User: Which surface of the target does this nanobody cover? The target is a pentatricopeptide repeat-containing protein from Chlamydomonadales.

Target sequence: MQVTPPPQTCGRCIRAGRESRPFTTIRPVRCEPHVCRARLQADAGQSEEERISSARAEVTKRIKSHGAAGRVRDAISALASLANLGIQPDTPAATALVQACSRDMDLAQSIFDEMFGELLTPDEVSFAVLLRGYGALNPPDWPRIDATLTTMRMKYGIEPTAVSFNALLEVCCRTSDIDRGQDIIDRMAADGVEPDEFTEEVVARRRVLRSYLRKTLL

Starting nanobody: EVKLVESGGGLVQPGGSLRLSCAASGFLFGLYPMGWYRQTPGKQRDLVADINGDGTTNYGDSVKGRFTISRDNTKNTVYLQMNSLKPEDTAVYYCARGTLRSSSTPKYWGQGTQVTVSS

Folding the sequences together gives this model.
Amino acid sequence: MQVTPPPQTCGRCIRAGRESRPFTTIRPVRCEPHVCRARLQADAGQSEEERISSARAEVTKRIKSHGAAGRVRDAISALASLANLGIQPDTPAATALVQACSRDMDLAQSIFDEMFGELLTPDEVSFAVLLRGYGALNPPDWPRIDATLTTMRMKYGIEPTAVSFNALLEVCCRTSDIDRGQDIIDRMAADGVEPDEFTEEVVARRRVLRSYLRKTLL
Amino acid sequence: EVKLVESGGGLVQPGGSLRLSCAASGFLFGLYPMGWYRQTPGKQRDLVADINGDGTTNYGDSVKGRFTISRDNTKNTVYLQMNSLKPEDTAVYYCARGTLRSSSTPKYWGQGTQVTVSS
Repeated sequence: MQVTPPPQTCGRCIRAGRESRPFTTIRPVRCEPHVCRARLQADAGQSEEERISSARAEVTKRIKSHGAAGRVRDAISALASLANLGIQPDTPAATALVQACSRDMDLAQSIFDEMFGELLTPDEVSFAVLLRGYGALNPPDWPRIDATLTTMRMKYGIEPTAVSFNALLEVCCRTSDIDRGQDIIDRMAADGVEPDEFTEEVVARRRVLRSYLRKTLL
Repeated sequence: EVKLVESGGGLVQPGGSLRLSCAASGFLFGLYPMGWYRQTPGKQRDLVADINGDGTTNYGDSVKGRFTISRDNTKNTVYLQMNSLKPEDTAVYYCARGTLRSSSTPKYWGQGTQVTVSS
């Protein structure tokens, strides 16, 4: 059986002076309290936390690159490579993989459910990727968009901000769905959601929606 | 639902060969490490070999050089080629899906297939 209490690792410094103690018991590094641990970790090629963070960031970049090129299997393999390092994926890497697979929304949804079912907690950006993916279909899959928003609110307690509303307005602008775009702007106002700089960019090419947004929210 | 179905076990003489197969369904096969474990009565399941989604392999010391794990991500199948079999290899062999968490202990297992090596 594994599981011992976690050791008191930070207090283990090798005593100062000339004596080396290479041997029997891991001892605290002798240093100034603040500097000792951080310096040793940096000199040893990064702390474990930094190693994990760097690996996750690199994999996320590879996933995005493969996704942009349409290389879905390579994007999946890139995420899988973290297991070789004993490193669990994080939410940004999982979100990048969902987006990399968004040309096939059945696959993208399967990845979302797999990664965010028990392993990770999705954030609003994770859901926005689904909203944009379903919105990019022709015609847009509004039933799946509505289901996604419901799951975001009801299961995860995440209330839409400008991030989500921008994704919805983007769909309406692409498809010239002015009535729905106005309903979405009305909902932003009702929920007290402030537009951001991207909100105005999203509606910039639909004069009616841009005007309505400025009248209703500004 | 995660399903793992092993096949290919049986009785074989020492020095013989067997190839085990594990058909997987209900999950995104290419994301997950897959492994073969074996268990003799009264003992814990021991890792025989595992293979990551990108093809990277790892073997237990007692089987290295004799066993080869492989996977076909297009068929959702993982294989264990067992050569130069010894009586000590007699066990129930389990296919397992590894975890994406920091822990390496598998959560999902097949029902197992018996391998018996005796003259």

Reply: The modelled site spans several helices and nearby loops, though the starting nanobody has no reliable placement. Every structure and binding change here is computed, with none measured. Numbering runs sequentially along each chain, without an antibody scheme. Each candidate adds one mutation to the incumbent, the best design so far, and is ranked against it.

User: Would R101->H, in CDR3, strengthen the binder's grip?

Reply: No, it weakens the predicted grip. Neither version docks convincingly, so contacts cannot explain why.

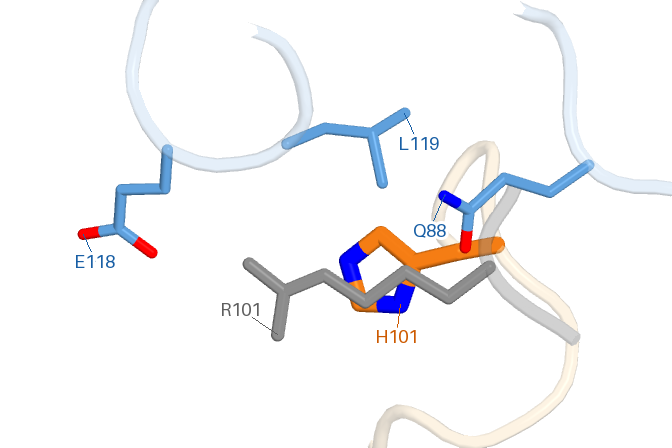
R101->H, with the old side chain gray, the new one orange, and target Q88, E118 and L119 blue. In every panel, a dashed line is a polar contact in that particular model; a bond that most other predictions lack is treated as absent in the text.

User: Is Y32->V, in CDR1, bad news for binding?

Reply: Yes, it is predicted to be bad news. Valine gives up an aromatic ring and a hydroxyl, and with the pose unsettled, either loss could matter.

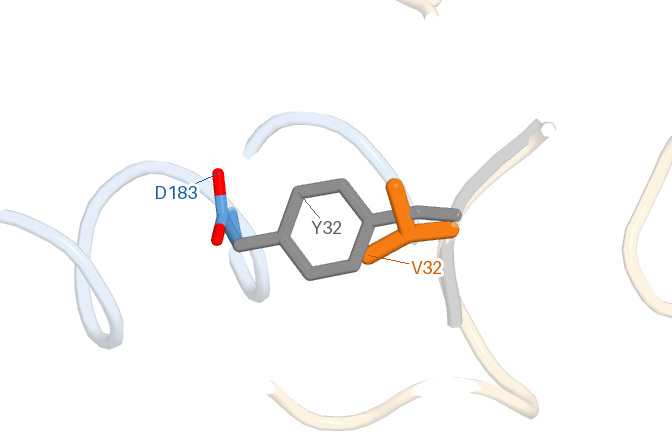
Y32->V with target D183, the old binder overlaid on the new pose.

User: Explain what R101->L does to binding.

Reply: It impairs modelled binding, again without a dependable pose. Like histidine, leucine may lack the reach or charge this position needs.

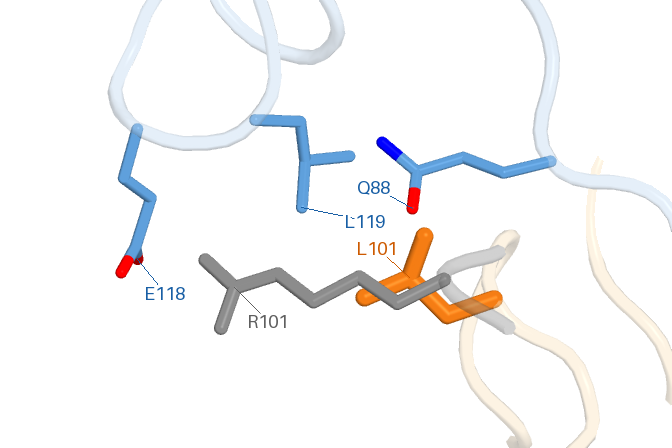
R101->L with target Q88, E118 and L119.

User: Would G30->A, in CDR1, tighten the grip?

Reply: No, the computed grip loosens. Placement stays uncertain, but a methyl group might crowd the loop or restrict its backbone.

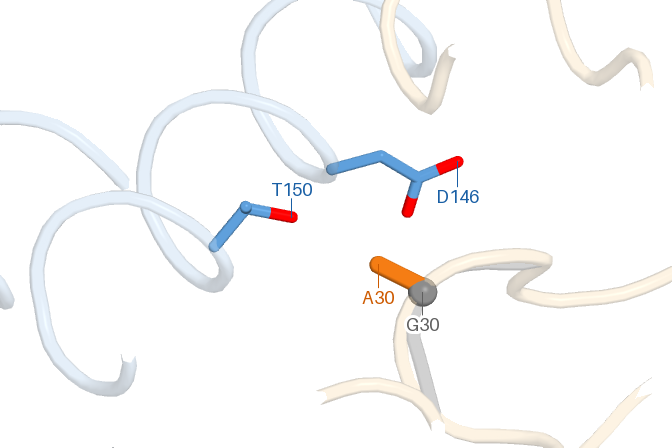
G30->A with target D146 and T150, the old binder overlaid on the new pose.

User: Is R101->Y bad for binding?

Reply: Yes, predicted binding suffers, and the pose remains doubtful. Histidine, leucine and tyrosine all trail arginine, suggesting that bulk alone cannot replace it.

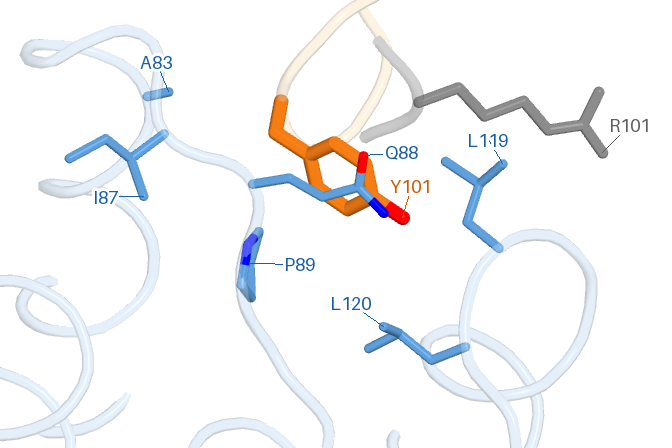
R101->Y with target A83, Q88, P89 and L119, the old binder overlaid on the new pose.

User: What does N52->D, in CDR2, do to binding?

Reply: It impairs predicted binding. Aspartate is similar in shape, so its negative charge may be the cost, though there are no trustworthy contacts to check.

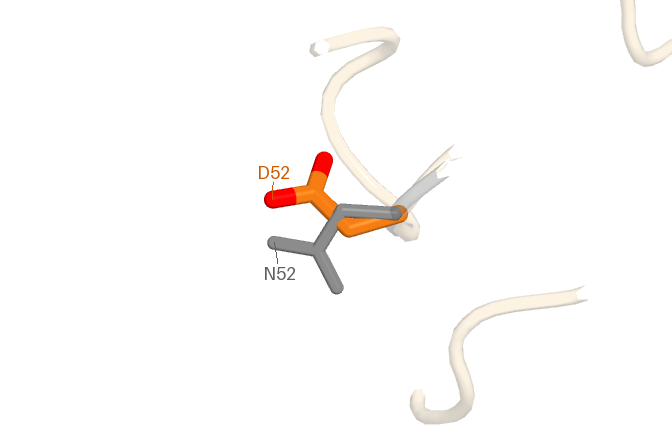
N52->D, the old binder overlaid on the new pose, with no target residue close enough to draw.

User: Would G53->Y, next along CDR2, strengthen the hold?

Reply: No, the modelled hold weakens. The docking is too uncertain to show what the ring does.

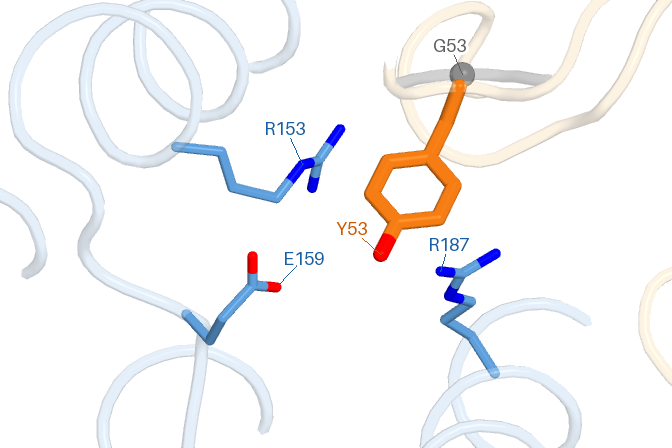
G53->Y with target R153, E159 and R187, the old binder overlaid on the new pose.

User: Is R97->L, at the base of CDR3, bad news?

Reply: Yes, binding is expected to fall. A charged side chain becomes nonpolar, but no credible interface explains the loss.

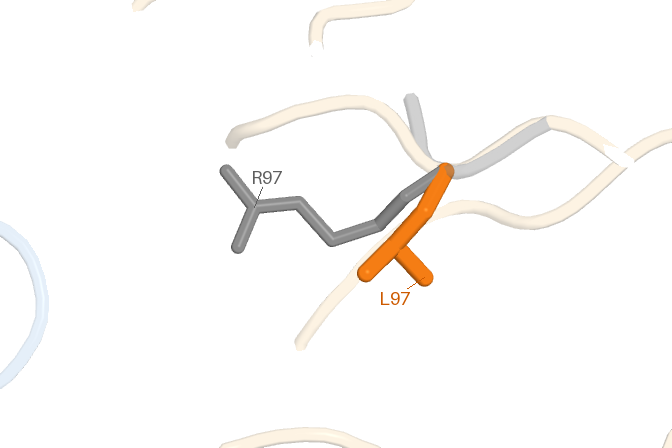
R97->L, the old binder overlaid on the new pose, with no target residue close enough to draw.

User: Explain the effect of G53->A.

Reply: It impairs computed binding, with placement still unresolved. Small and large replacements both lose, so the loop may need glycine's backbone freedom. The starting design remains the incumbent.

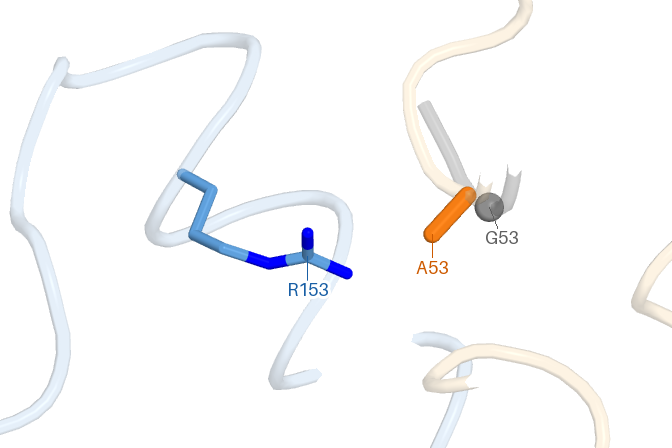
G53->A with target R153, the old binder overlaid on the new pose.

User: Would S102->P, in CDR3, strengthen the grip? The serine has no assignable contacts.

Reply: Yes, it greatly strengthens predicted binding, and this candidate becomes the incumbent. The binder now takes a defined pose, with its P102 just grazing target G86 and Q88. Such light contact hardly explains so large a gain. Proline restricts the backbone, so it may hold CDR3 in a shape that fits.

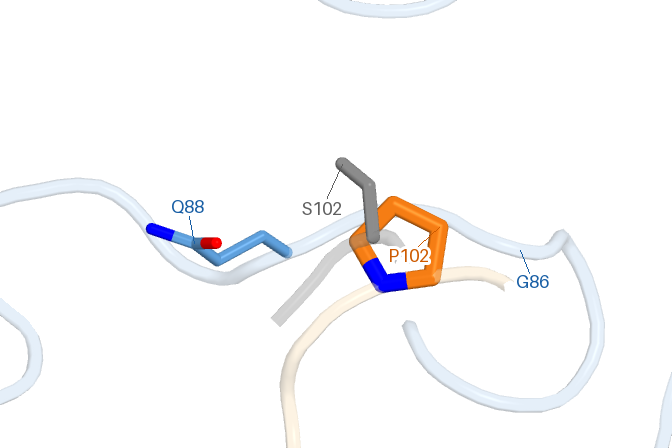
S102->P with target G86 and Q88.

User: Binder G30 lightly brushes target I76 and A80 in this incumbent. Is G30->Y bad news?

Reply: Yes, very bad: predicted binding drops sharply, and the binder can no longer be placed reliably. Glycine stays. Since alanine also loses, this position probably has little room or needs a backbone shape that favors glycine.

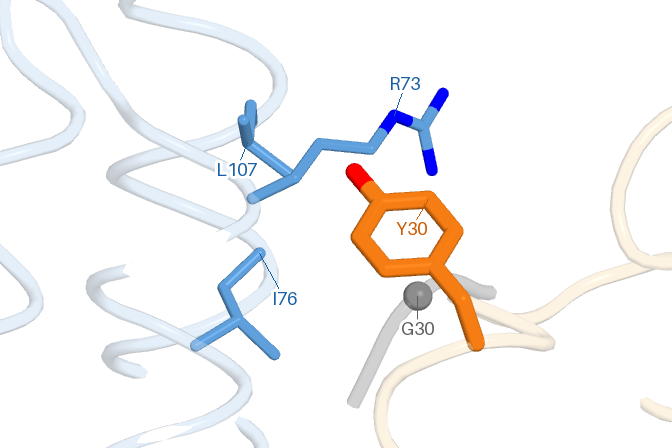
G30->Y with target R73, I76 and L107.

User: Binder N58, in CDR2, makes no lasting contact with the target. Explain what N58->E does.

Reply: It leaves predicted binding about unchanged. The pose moves, but glutamate finds no consistent partner either, which may be why the added charge matters little. The incumbent keeps N58.

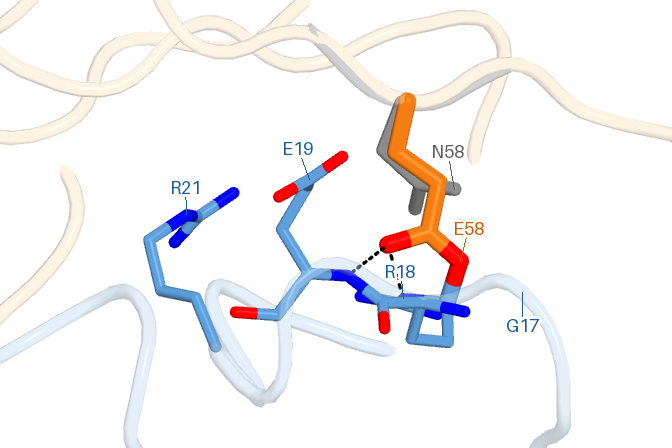
N58->E with target G17, R18, E19 and R21, the old binder overlaid on the new pose.

User: Binder D50, also in CDR2, likewise lacks a regular target partner. Would D50->V improve the grip?

Reply: No, modelled binding stays roughly where it is, and D50 is retained. Valine makes no persistent contact. Meanwhile, binder N52 loses its hydrogen bonds to target N84 and the A80 backbone, along with its packing against N84. Those interactions may be worth little, or something else may offset their loss.

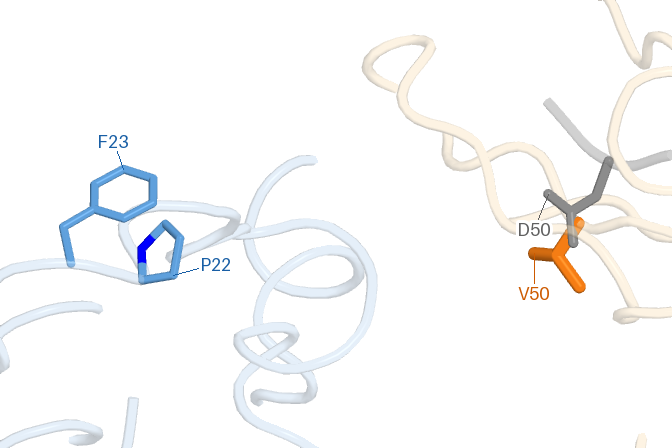
D50->V with target P22 and F23.

User: In the incumbent, N52 still makes those hydrogen bonds and rests against target N84. Is N52->V bad news?

Reply: No, it is good news for predicted binding, and this candidate is the new incumbent. The pose adjusts, and valine nestles against target A83 and N84. A compact nonpolar group plausibly suits the methyl of A83 and costs less to remove from water. That would also fit the poorer result with charged aspartate.

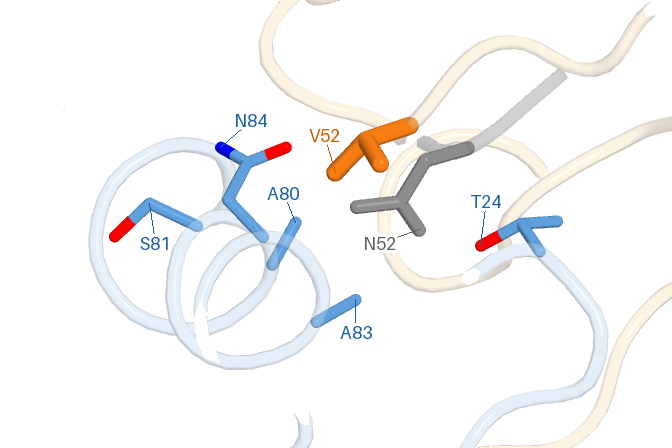
N52->V with target T24, A80, S81, A83 and N84.

User: Binder L28, in CDR1, lies against target S110, I111 and E114. What does L28->V do to binding?

Reply: It enhances predicted binding and is carried forward. As the binder repositions, valine keeps those partners, adds target L107, and forms a hydrogen bond from its own backbone to E114. Elsewhere, binder L100 gains contact with target P89, while binder R97 loses its salt bridge to E114. The shorter side chain may let the loop sit closer, though the gain cannot be assigned to any one contact.

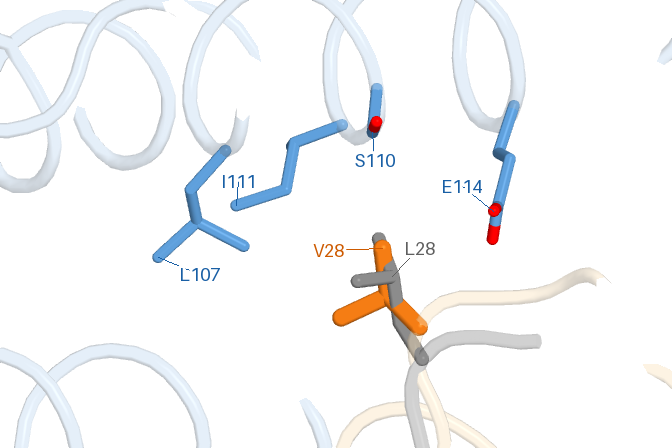
L28->V with target L107, S110, I111 and E114.

User: Which design ranks highest overall?

Reply: The one combining S102->P, N52->V and L28->V. Its predicted binding is far better than the starting design's, and its interface is modelled with confidence.

Final sequence: EVKLVESGGGLVQPGGSLRLSCAASGFVFGLYPMGWYRQTPGKQRDLVADIVGDGTTNYGDSVKGRFTISRDNTKNTVYLQMNSLKPEDTAVYYCARGTLRPSSTPKYWGQGTQVTVSS

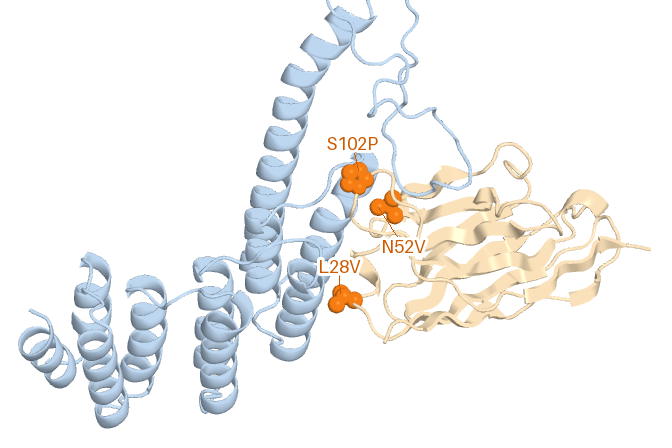
The whole complex, target pale blue and binder pale orange, with the side chains from S102->P, N52->V and L28->V as orange spheres.

User: What does this target want from a binder?

Reply: The predictions favor compact nonpolar side chains against its helices: binder V28 on target L107, S110, I111 and E114, and binder V52 on target A83 and N84. They strongly favor proline at binder position 102, which ends up against target G86 and Q88 and probably steadies CDR3.

Further nonpolar contact comes from binder L31 on target I76 and L79, binder P33 on target F23, and binder L100 on target P89, M115 and L119. Binder D54 and T56 hydrogen-bond to target N84. No candidate varies these positions, so their importance is inferred from the structure alone.

In the final model, binder Y32 hydrogen-bonds to target E114, while binder R101 hydrogen-bonds to the backbone of target E118 and lies against L119. Both positions appear to need a side chain with reach and a well-placed hydrogen-bond donor.

The predictions argue against replacing binder G30 or G53, putting aspartate at 52, valine at 32 or leucine at 97, and exchanging R101 for histidine, leucine or tyrosine. Most of those warnings come from uncertain poses of the starting design. The strongest is to avoid a bulky ring at binder position 30.